Designing a minibinder against a BrnT family toxin

The starting design is a 65-residue minibinder that lays its fourth strand alongside a strand of its target, a BrnT family toxin from Archaeoglobaceae. All structures and binding outcomes here are predictions, with no affinity measurements behind them.

Target: MHYWEEIELIYDDETLNHIVKHNVTIEEVIHVLKHSKKIATKLKEDCYAIIGEYYGRCLALILTREKGNRFILRTARDCNEREKRRYRGKYRK

Starting design: MVTVRGEASEALREQAMEAVKEVLEEDPDVDIVVEFVEYLNGRPGFYLNIRKGNRYVVITYQYKQ

Predicted starting complex, target first:
Amino acid sequence: MHYWEEIELIYDDETLNHIVKHNVTIEEVIHVLKHSKKIATKLKEDCYAIIGEYYGRCLALILTREKGNRFILRTARDCNEREKRRYRGKYRK
Amino acid sequence: MVTVRGEASEALREQAMEAVKEVLEEDPDVDIVVEFVEYLNGRPGFYLNIRKGNRYVVITYQYKQ
């Protein structure tokens, strides 16, 4: 059971350097996890895409489960058009 | 070093400081940011962002009554 706002999130400085290339900050990632309505898609075993928003900015987070409720942040980027439509269709008009 | 952000009731602050104490007892060399929040379900809580070296762990807590 995944209450995404309750997971333990792991990241390191290399992850931070990676997401900066997409113009995404760790504060935006944490906001999506803690404060945003979310859509979760299982990409493969222990790998999830989480779509949420930071003040109107649609973000996609890629997480891998390390163990139990502990997840590693792999990357974060802006949503593509399909992801935006899916999110906005579910939570916005 | 321990940094606290946001506002909380005294009871929630006490819960947060106990969580911080437990983390520091296990590893006194970490930096901890405590962030008080209100989740989407309207419940108060906090998370700890714990840094050691180049690695960070964010742990989320809900208010325990």

Binder Asn54, Tyr56 and Val58 form backbone hydrogen bonds with target Asp13, Tyr11 and Leu9, respectively. Nearby, binder Val37, Leu40 and Tyr47 cover the end of a target helix and the following loop, from Ile30 to Lys37. Substitutions always refer to the binder.

Q: What does Arg51 to Met do?

A: Arg51, on the third strand, only grazes target Asp13. The variant is predicted to bind far more weakly than the start and finds no reliable pose. So slight a contact does not explain the loss.

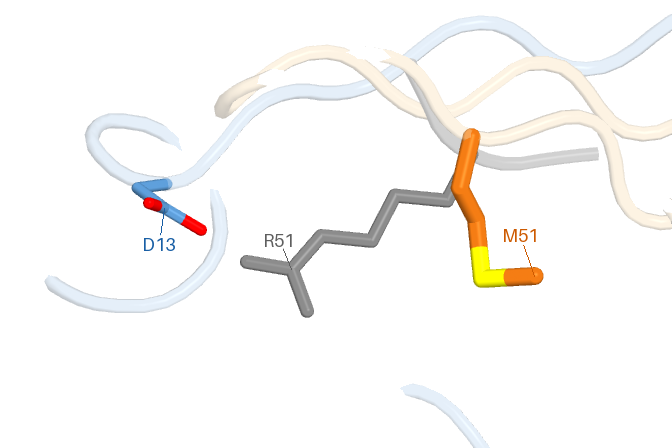
Arg51 to Met near target Asp13, with the old side chain gray, the new one orange and target residues blue. In every panel, a dashed line is a polar contact in that particular model; the text goes by what most predictions agree on, which may be fewer bonds.

Q: What about Val37 to Ser with Ile59 to Lys?

A: Val37, on the second strand, rests against target His35, and Ile59, on the fourth, against target Glu8. The pair is predicted to strengthen binding and becomes the current lead. Ser37 hardly reaches His35, but the backbone of binder Glu38 gains a hydrogen bond to it. Lys59 still lies on Glu8, whose charge may suit it. Either substitution could be responsible.

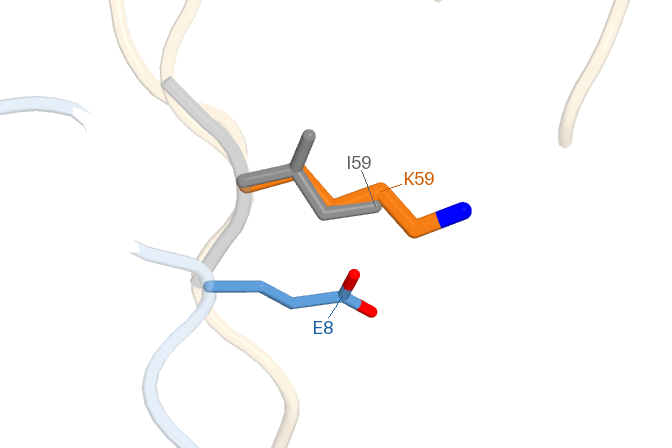
Ile59 to Lys beside target Glu8.

Q: How do Leu40 to Phe and Tyr56 to Lys fare?

A: Leu40, in a loop, touches target His35, Ser36 and Lys37. Tyr56 covers target Tyr11, Asp12 and Leu16 and hydrogen-bonds to Asp13. This variant is predicted to bind much more weakly than the current lead, with no dependable pose. Losing the ring at 56 is a plausible cause, though added bulk at 40 may contribute.

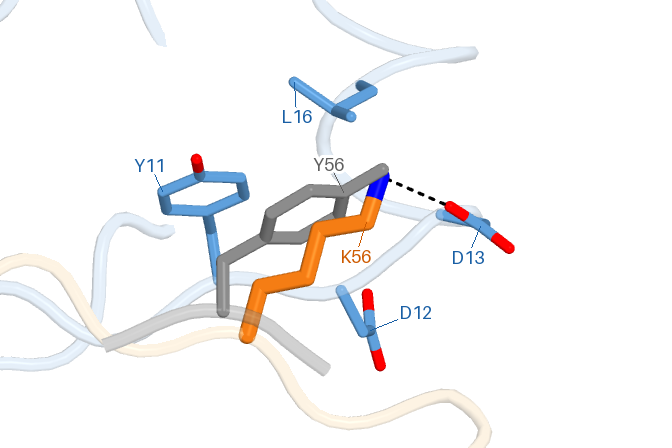
Tyr56 to Lys among target Tyr11, Asp12, Asp13 and Leu16.

Q: And Leu40 to Gln alone?

A: Leu40 lies along target His35 through Lys37. Predicted binding is about the same, and the substitution is not kept. Gln40 touches only His35, suggesting that leucine's other contacts add little.

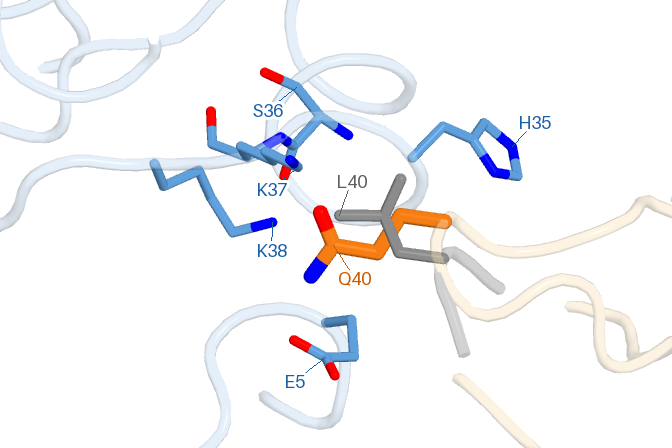
Leu40 to Gln near target Glu5 and His35 through Lys38.

Q: What if Leu40 to Gln comes with Lys21 to Arg and Gln62 to Phe?

A: Leu40 sits as before, helical Lys21 has no lasting target contact, and Gln62 hydrogen-bonds to target Glu6. The variant is predicted to bind more tightly, so all three enter the current lead. Gln40 makes a backbone hydrogen bond with target Lys34, Phe62 lies against target Glu5 and Glu6, and Arg21 stays clear. The new ring may help by covering the glutamates' carbon chains, but its effect is not isolated.

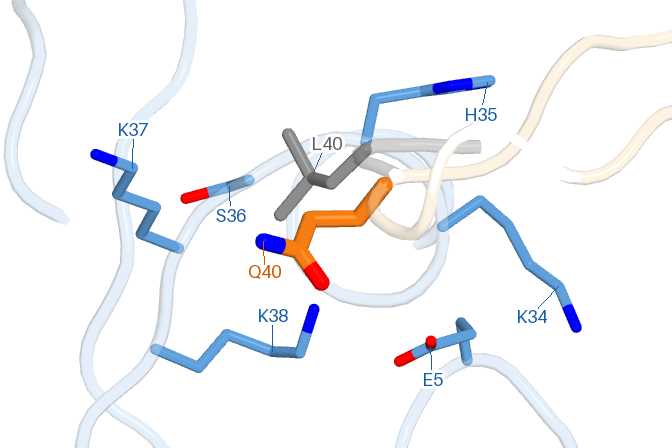
Leu40 to Gln near target Glu5 and Lys34 through Lys38.

Q: What follows from Gln40 to Asp, Arg51 to Lys and Thr60 to Ile?

A: Gln40 bonds to the backbone of target Lys34, and Arg51 has no persistent partner. Thr60 hydrogen-bonds to target Lys34 and the Glu5 backbone. Together the substitutions are predicted to weaken binding. The pose shifts: Ile60 meets target Ile7, Leu33 and Lys34, binder Leu12 and Gln15 reach target Trp4, and Asp40 loses the backbone bond. Removing threonine's hydroxyl may unsettle the alignment.

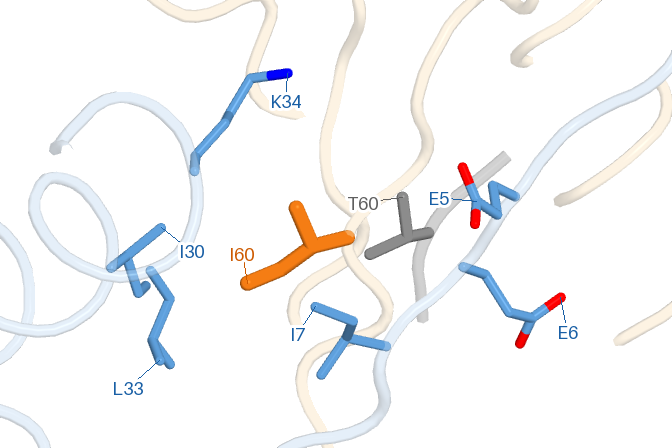
Thr60 to Ile amid target Glu5, Glu6, Ile7, Ile30, Leu33 and Lys34.

Q: What happens with Asn41 to Ser?

A: Asn41, in the loop, makes no regular contact with the target. This variant is predicted to bind far more tightly and becomes the current lead. Ser41 touches target His2 and hydrogen-bonds to target Glu5 through both backbone and side chain. Binder Tyr39 and Gln40 now engage Glu5 too, and Gln40 reaches target Lys37. The smaller side chain probably lets the whole loop settle around the glutamate.

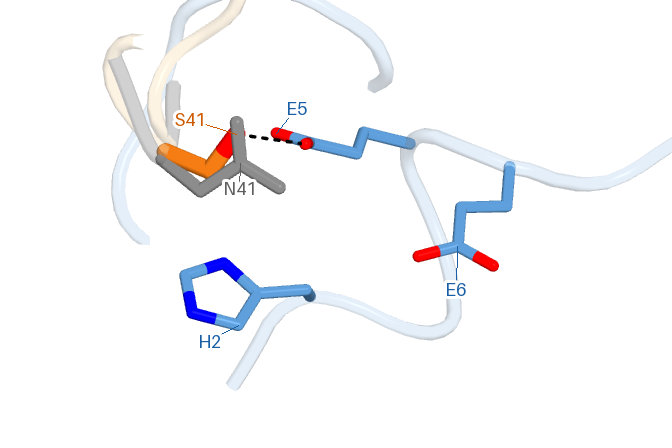
Asn41 to Ser beside target His2, Glu5 and Glu6.

Q: How about Arg55 to Ile with Lys59 to Gln?

A: Arg55 skims target Ile10, Tyr11 and Asp12, while Lys59 rests on target Glu8. Predicted binding hardly changes, and the current lead stays. The replacements make the same contacts, so neither positive charge appears essential.

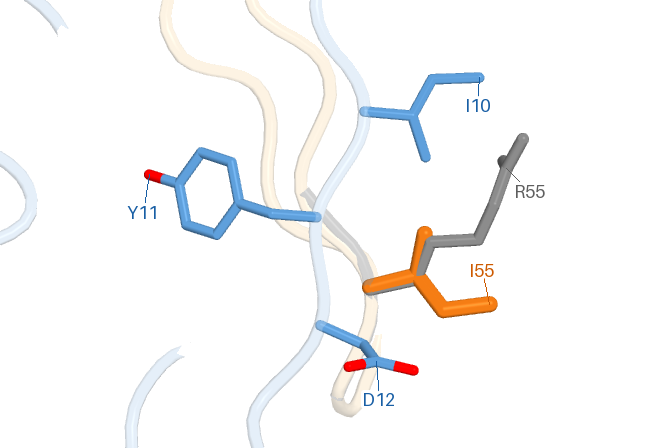
Arg55 to Ile near target Ile10, Tyr11 and Asp12.

Q: What do Tyr39 to Ser and Lys59 to Glu do?

A: Tyr39, on the second strand, leans on target Glu5 and Lys34, and Lys59 on target Glu8. The pair is predicted to weaken binding greatly, leaving no convincing pose. Lost ring packing, repulsion between binder Glu59 and target Glu8, or both could explain it.

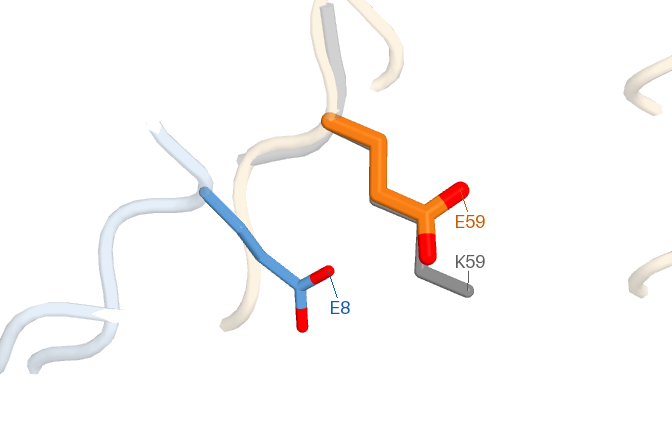
Lys59 to Glu by target Glu8, with the variant overlaid on the earlier pose.

Q: And Arg55 to Val with Tyr56 to Phe?

A: Arg55 brushes target Ile10 through Asp12, and Tyr56 contacts target Tyr11, Asp12, Asp13 and Leu16. The variant is predicted to bind about as tightly and is not adopted. Phe56 keeps only the packing and backbone bond with Tyr11, which suggests the hydroxyl is dispensable. Val55 remains peripheral.

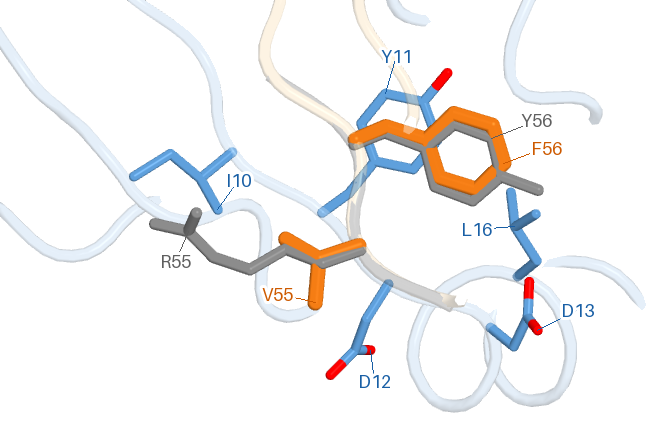
Tyr56 to Phe and Arg55 to Val along target Ile10 through Asp13 and Leu16.

Q: What is the effect of Tyr39 to Phe?

A: Tyr39 sits against target Glu5 and Lys34. Predicted binding is essentially level, so the current lead keeps tyrosine. Phe39 preserves both contacts, although binder Thr60 loses those with target Glu6 and Ile7. The ring seems to be the useful part.

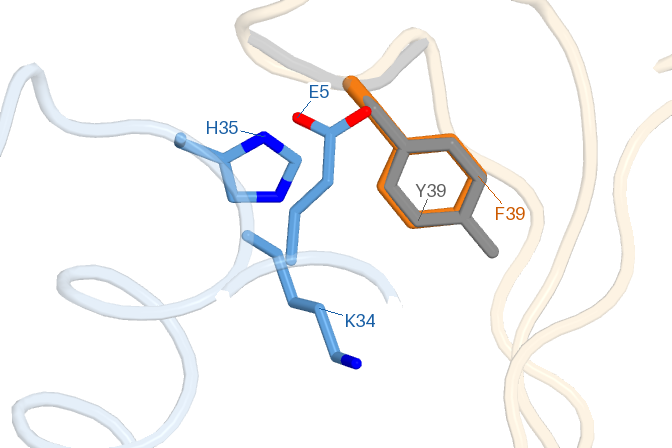
Tyr39 to Phe beside target Glu5, Lys34 and His35.

Q: What comes of Ser37 to Asp with Tyr56 to Ile?

A: In the current lead, Ser37 hydrogen-bonds to target His35, and Tyr56 spans target Tyr11 through Asp13 and Leu16. This variant is predicted to bind far more weakly. Asp37 keeps its bond, but Ile56 holds only Tyr11, and binder Asn49 loses its hydrogen bond to that tyrosine. Since phenylalanine was tolerated with similar contacts, ring shape may matter at 56, or the new charge at 37 may be costly.

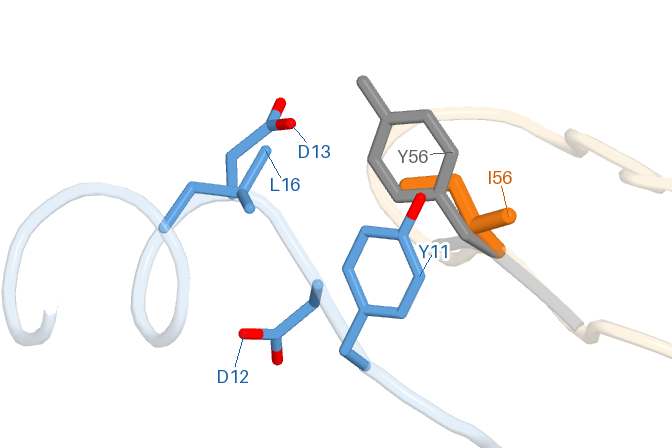
Tyr56 to Ile among target Tyr11, Asp12, Asp13 and Leu16.

Q: How do Glu38 to Asp, Tyr39 to Asn and Val57 to Ala fare?

A: Glu38 bonds through its backbone to target His35, Tyr39 covers target Glu5 and Lys34, and Val57 touches target Glu8. The trio is predicted to weaken binding sharply. Asp38 keeps its bond, Asn39 bonds to Glu5 but leaves Lys34, and Ala57 scarcely reaches the target. Binder Gln40 and Ser41 lose their backbone bonds to Glu5, perhaps because the ring had braced their loop.

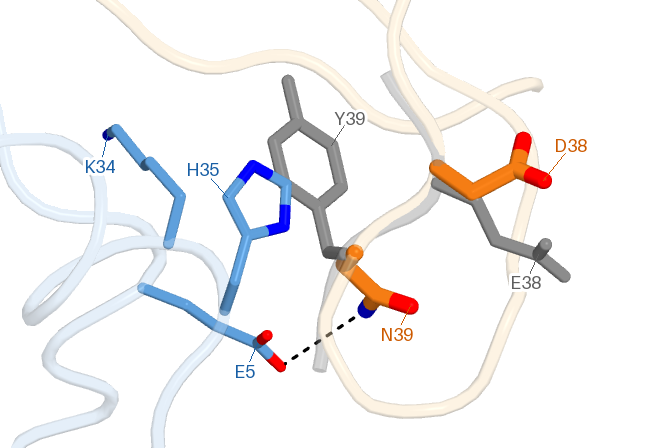
Tyr39 to Asn and Glu38 to Asp near target Glu5, Lys34 and His35.

Q: What about Tyr39 to Asp with Gln40 to Tyr?

A: Both original residues contact target Glu5 and Lys34, and Gln40 also lines target His35 through Lys37. The variant is predicted to bind much more weakly. Tyr40 touches Glu5 and His35, Asp39 makes little contact, and binder Ser41 and Arg43 lose their bonds to Glu5. An acid replacing the ring may repel that glutamate.

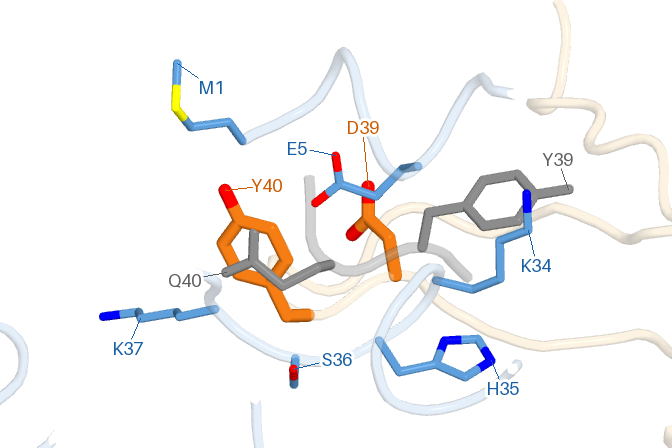
Gln40 to Tyr and Tyr39 to Asp near target Met1, Glu5 and Lys34 through Lys37.

Q: What happens with Tyr56 to Ala, Val58 to Leu and Lys59 to Arg?

A: These fourth-strand residues lie against target Tyr11, Leu9 and Glu8, respectively. The combination is predicted to weaken binding severely. The binder docks differently, with Ala56 near target Glu6, Leu58 against target Ile7, Ile30, Leu33 and Lys34, and Arg59 backbone-paired with target Ile7 and Leu9. The ring at 56 may have helped keep the strands in register.

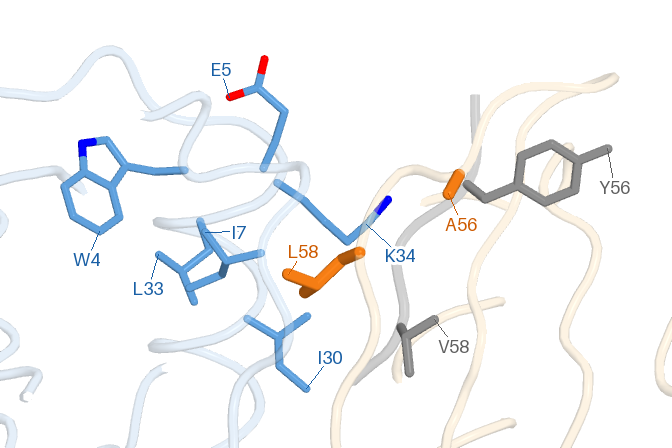
Val58 to Leu and Tyr56 to Ala, with the old binder overlaid on the new pose, near target Trp4, Glu5, Ile7, Ile30, Leu33 and Lys34.

Q: And Gln40 to Asp by itself?

A: Gln40 bonds through its backbone to target Glu5 and Lys34 and rests along His35 through Lys37. Predicted binding is much the same, and glutamine stays. Asp40 keeps those contacts and adds a salt bridge to target Lys37, possibly offset by the like charge of nearby Glu5.

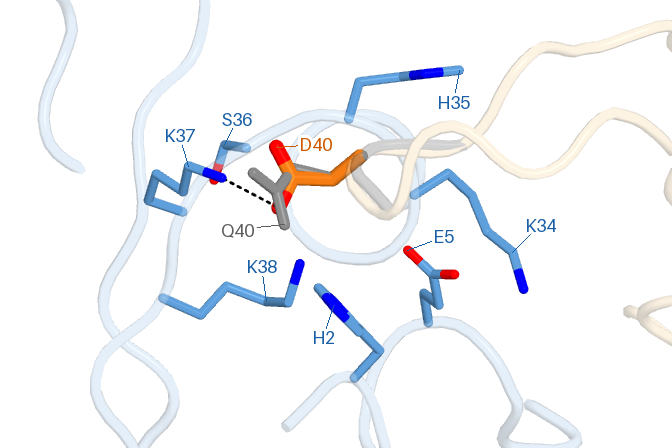
Gln40 to Asp near target His2, Glu5 and Lys34 through Lys38.

Q: What do Glu38 to Asn and Tyr39 to His do?

A: Glu38 has its backbone bond to target His35, and Tyr39 bridges target Glu5 and Lys34. This variant is predicted to bind far more weakly. Asn38 keeps the bond, while His39 bonds to Glu5 but gives up Lys34. Binder Ser41 and Arg43 again lose their bonds to Glu5, suggesting that a smaller, polar ring supports the loop poorly.

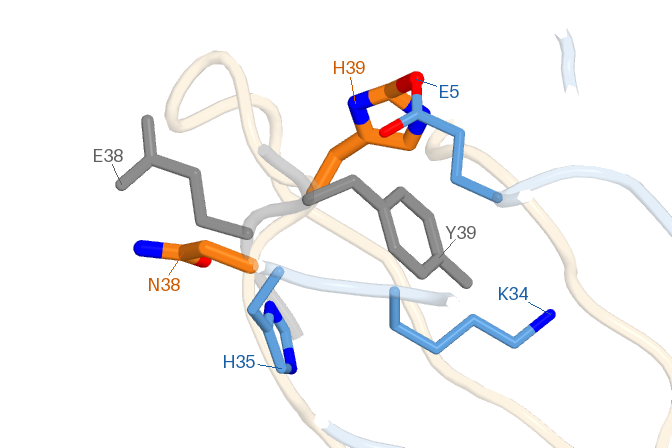
Tyr39 to His and Glu38 to Asn near target Glu5, Lys34 and His35.

The best design overall carries Lys21 to Arg, Val37 to Ser, Leu40 to Gln, Asn41 to Ser, Ile59 to Lys and Gln62 to Phe. It is predicted to bind far more tightly than the start, with a confidently modelled interface.

Final design: MVTVRGEASEALREQAMEAVREVLEEDPDVDIVVEFSEYQSGRPGFYLNIRKGNRYVVKTYFYKQ

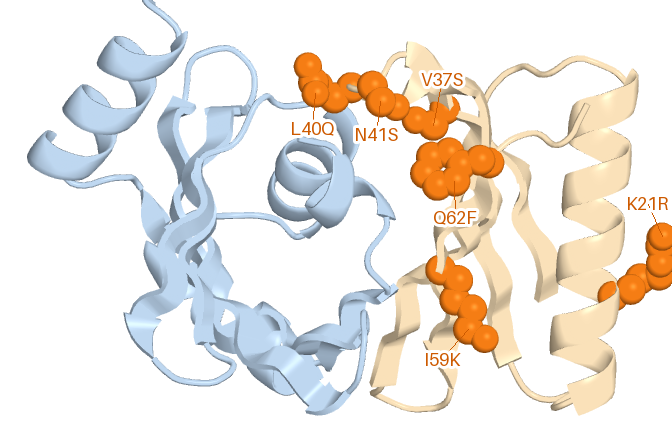
The final complex, with the target pale blue, the binder pale orange and side chains that differ from the start as orange spheres.

Q: What does this target want from a binder?

A: The predictions favor a strand paired with target Leu9 through Asp13, plus a loop that grips target Glu5. In the binder's loop, the small hydrogen-bonding Ser41 gives the clearest gain, with Tyr or Phe at 39 covering target Glu5 and Lys34 and binder Arg43 forming salt bridges to target Glu5 and Glu6. Along the binder's strand, they favor Tyr or Phe at 56 and keeping Val57, Val58 and the hydroxyl-bearing Thr60, though these positions changed only in combinations. Binder position 40 accepts Gln or Asp, 55 accepts Arg, Ile or Val, and 59 accepts Lys or Gln.

The predictions disfavor Met at binder position 51, for unclear reasons. Combined substitutions also argue against smaller polar residues at 39, nonaromatic residues at 56, and an acid at 59 facing target Glu8.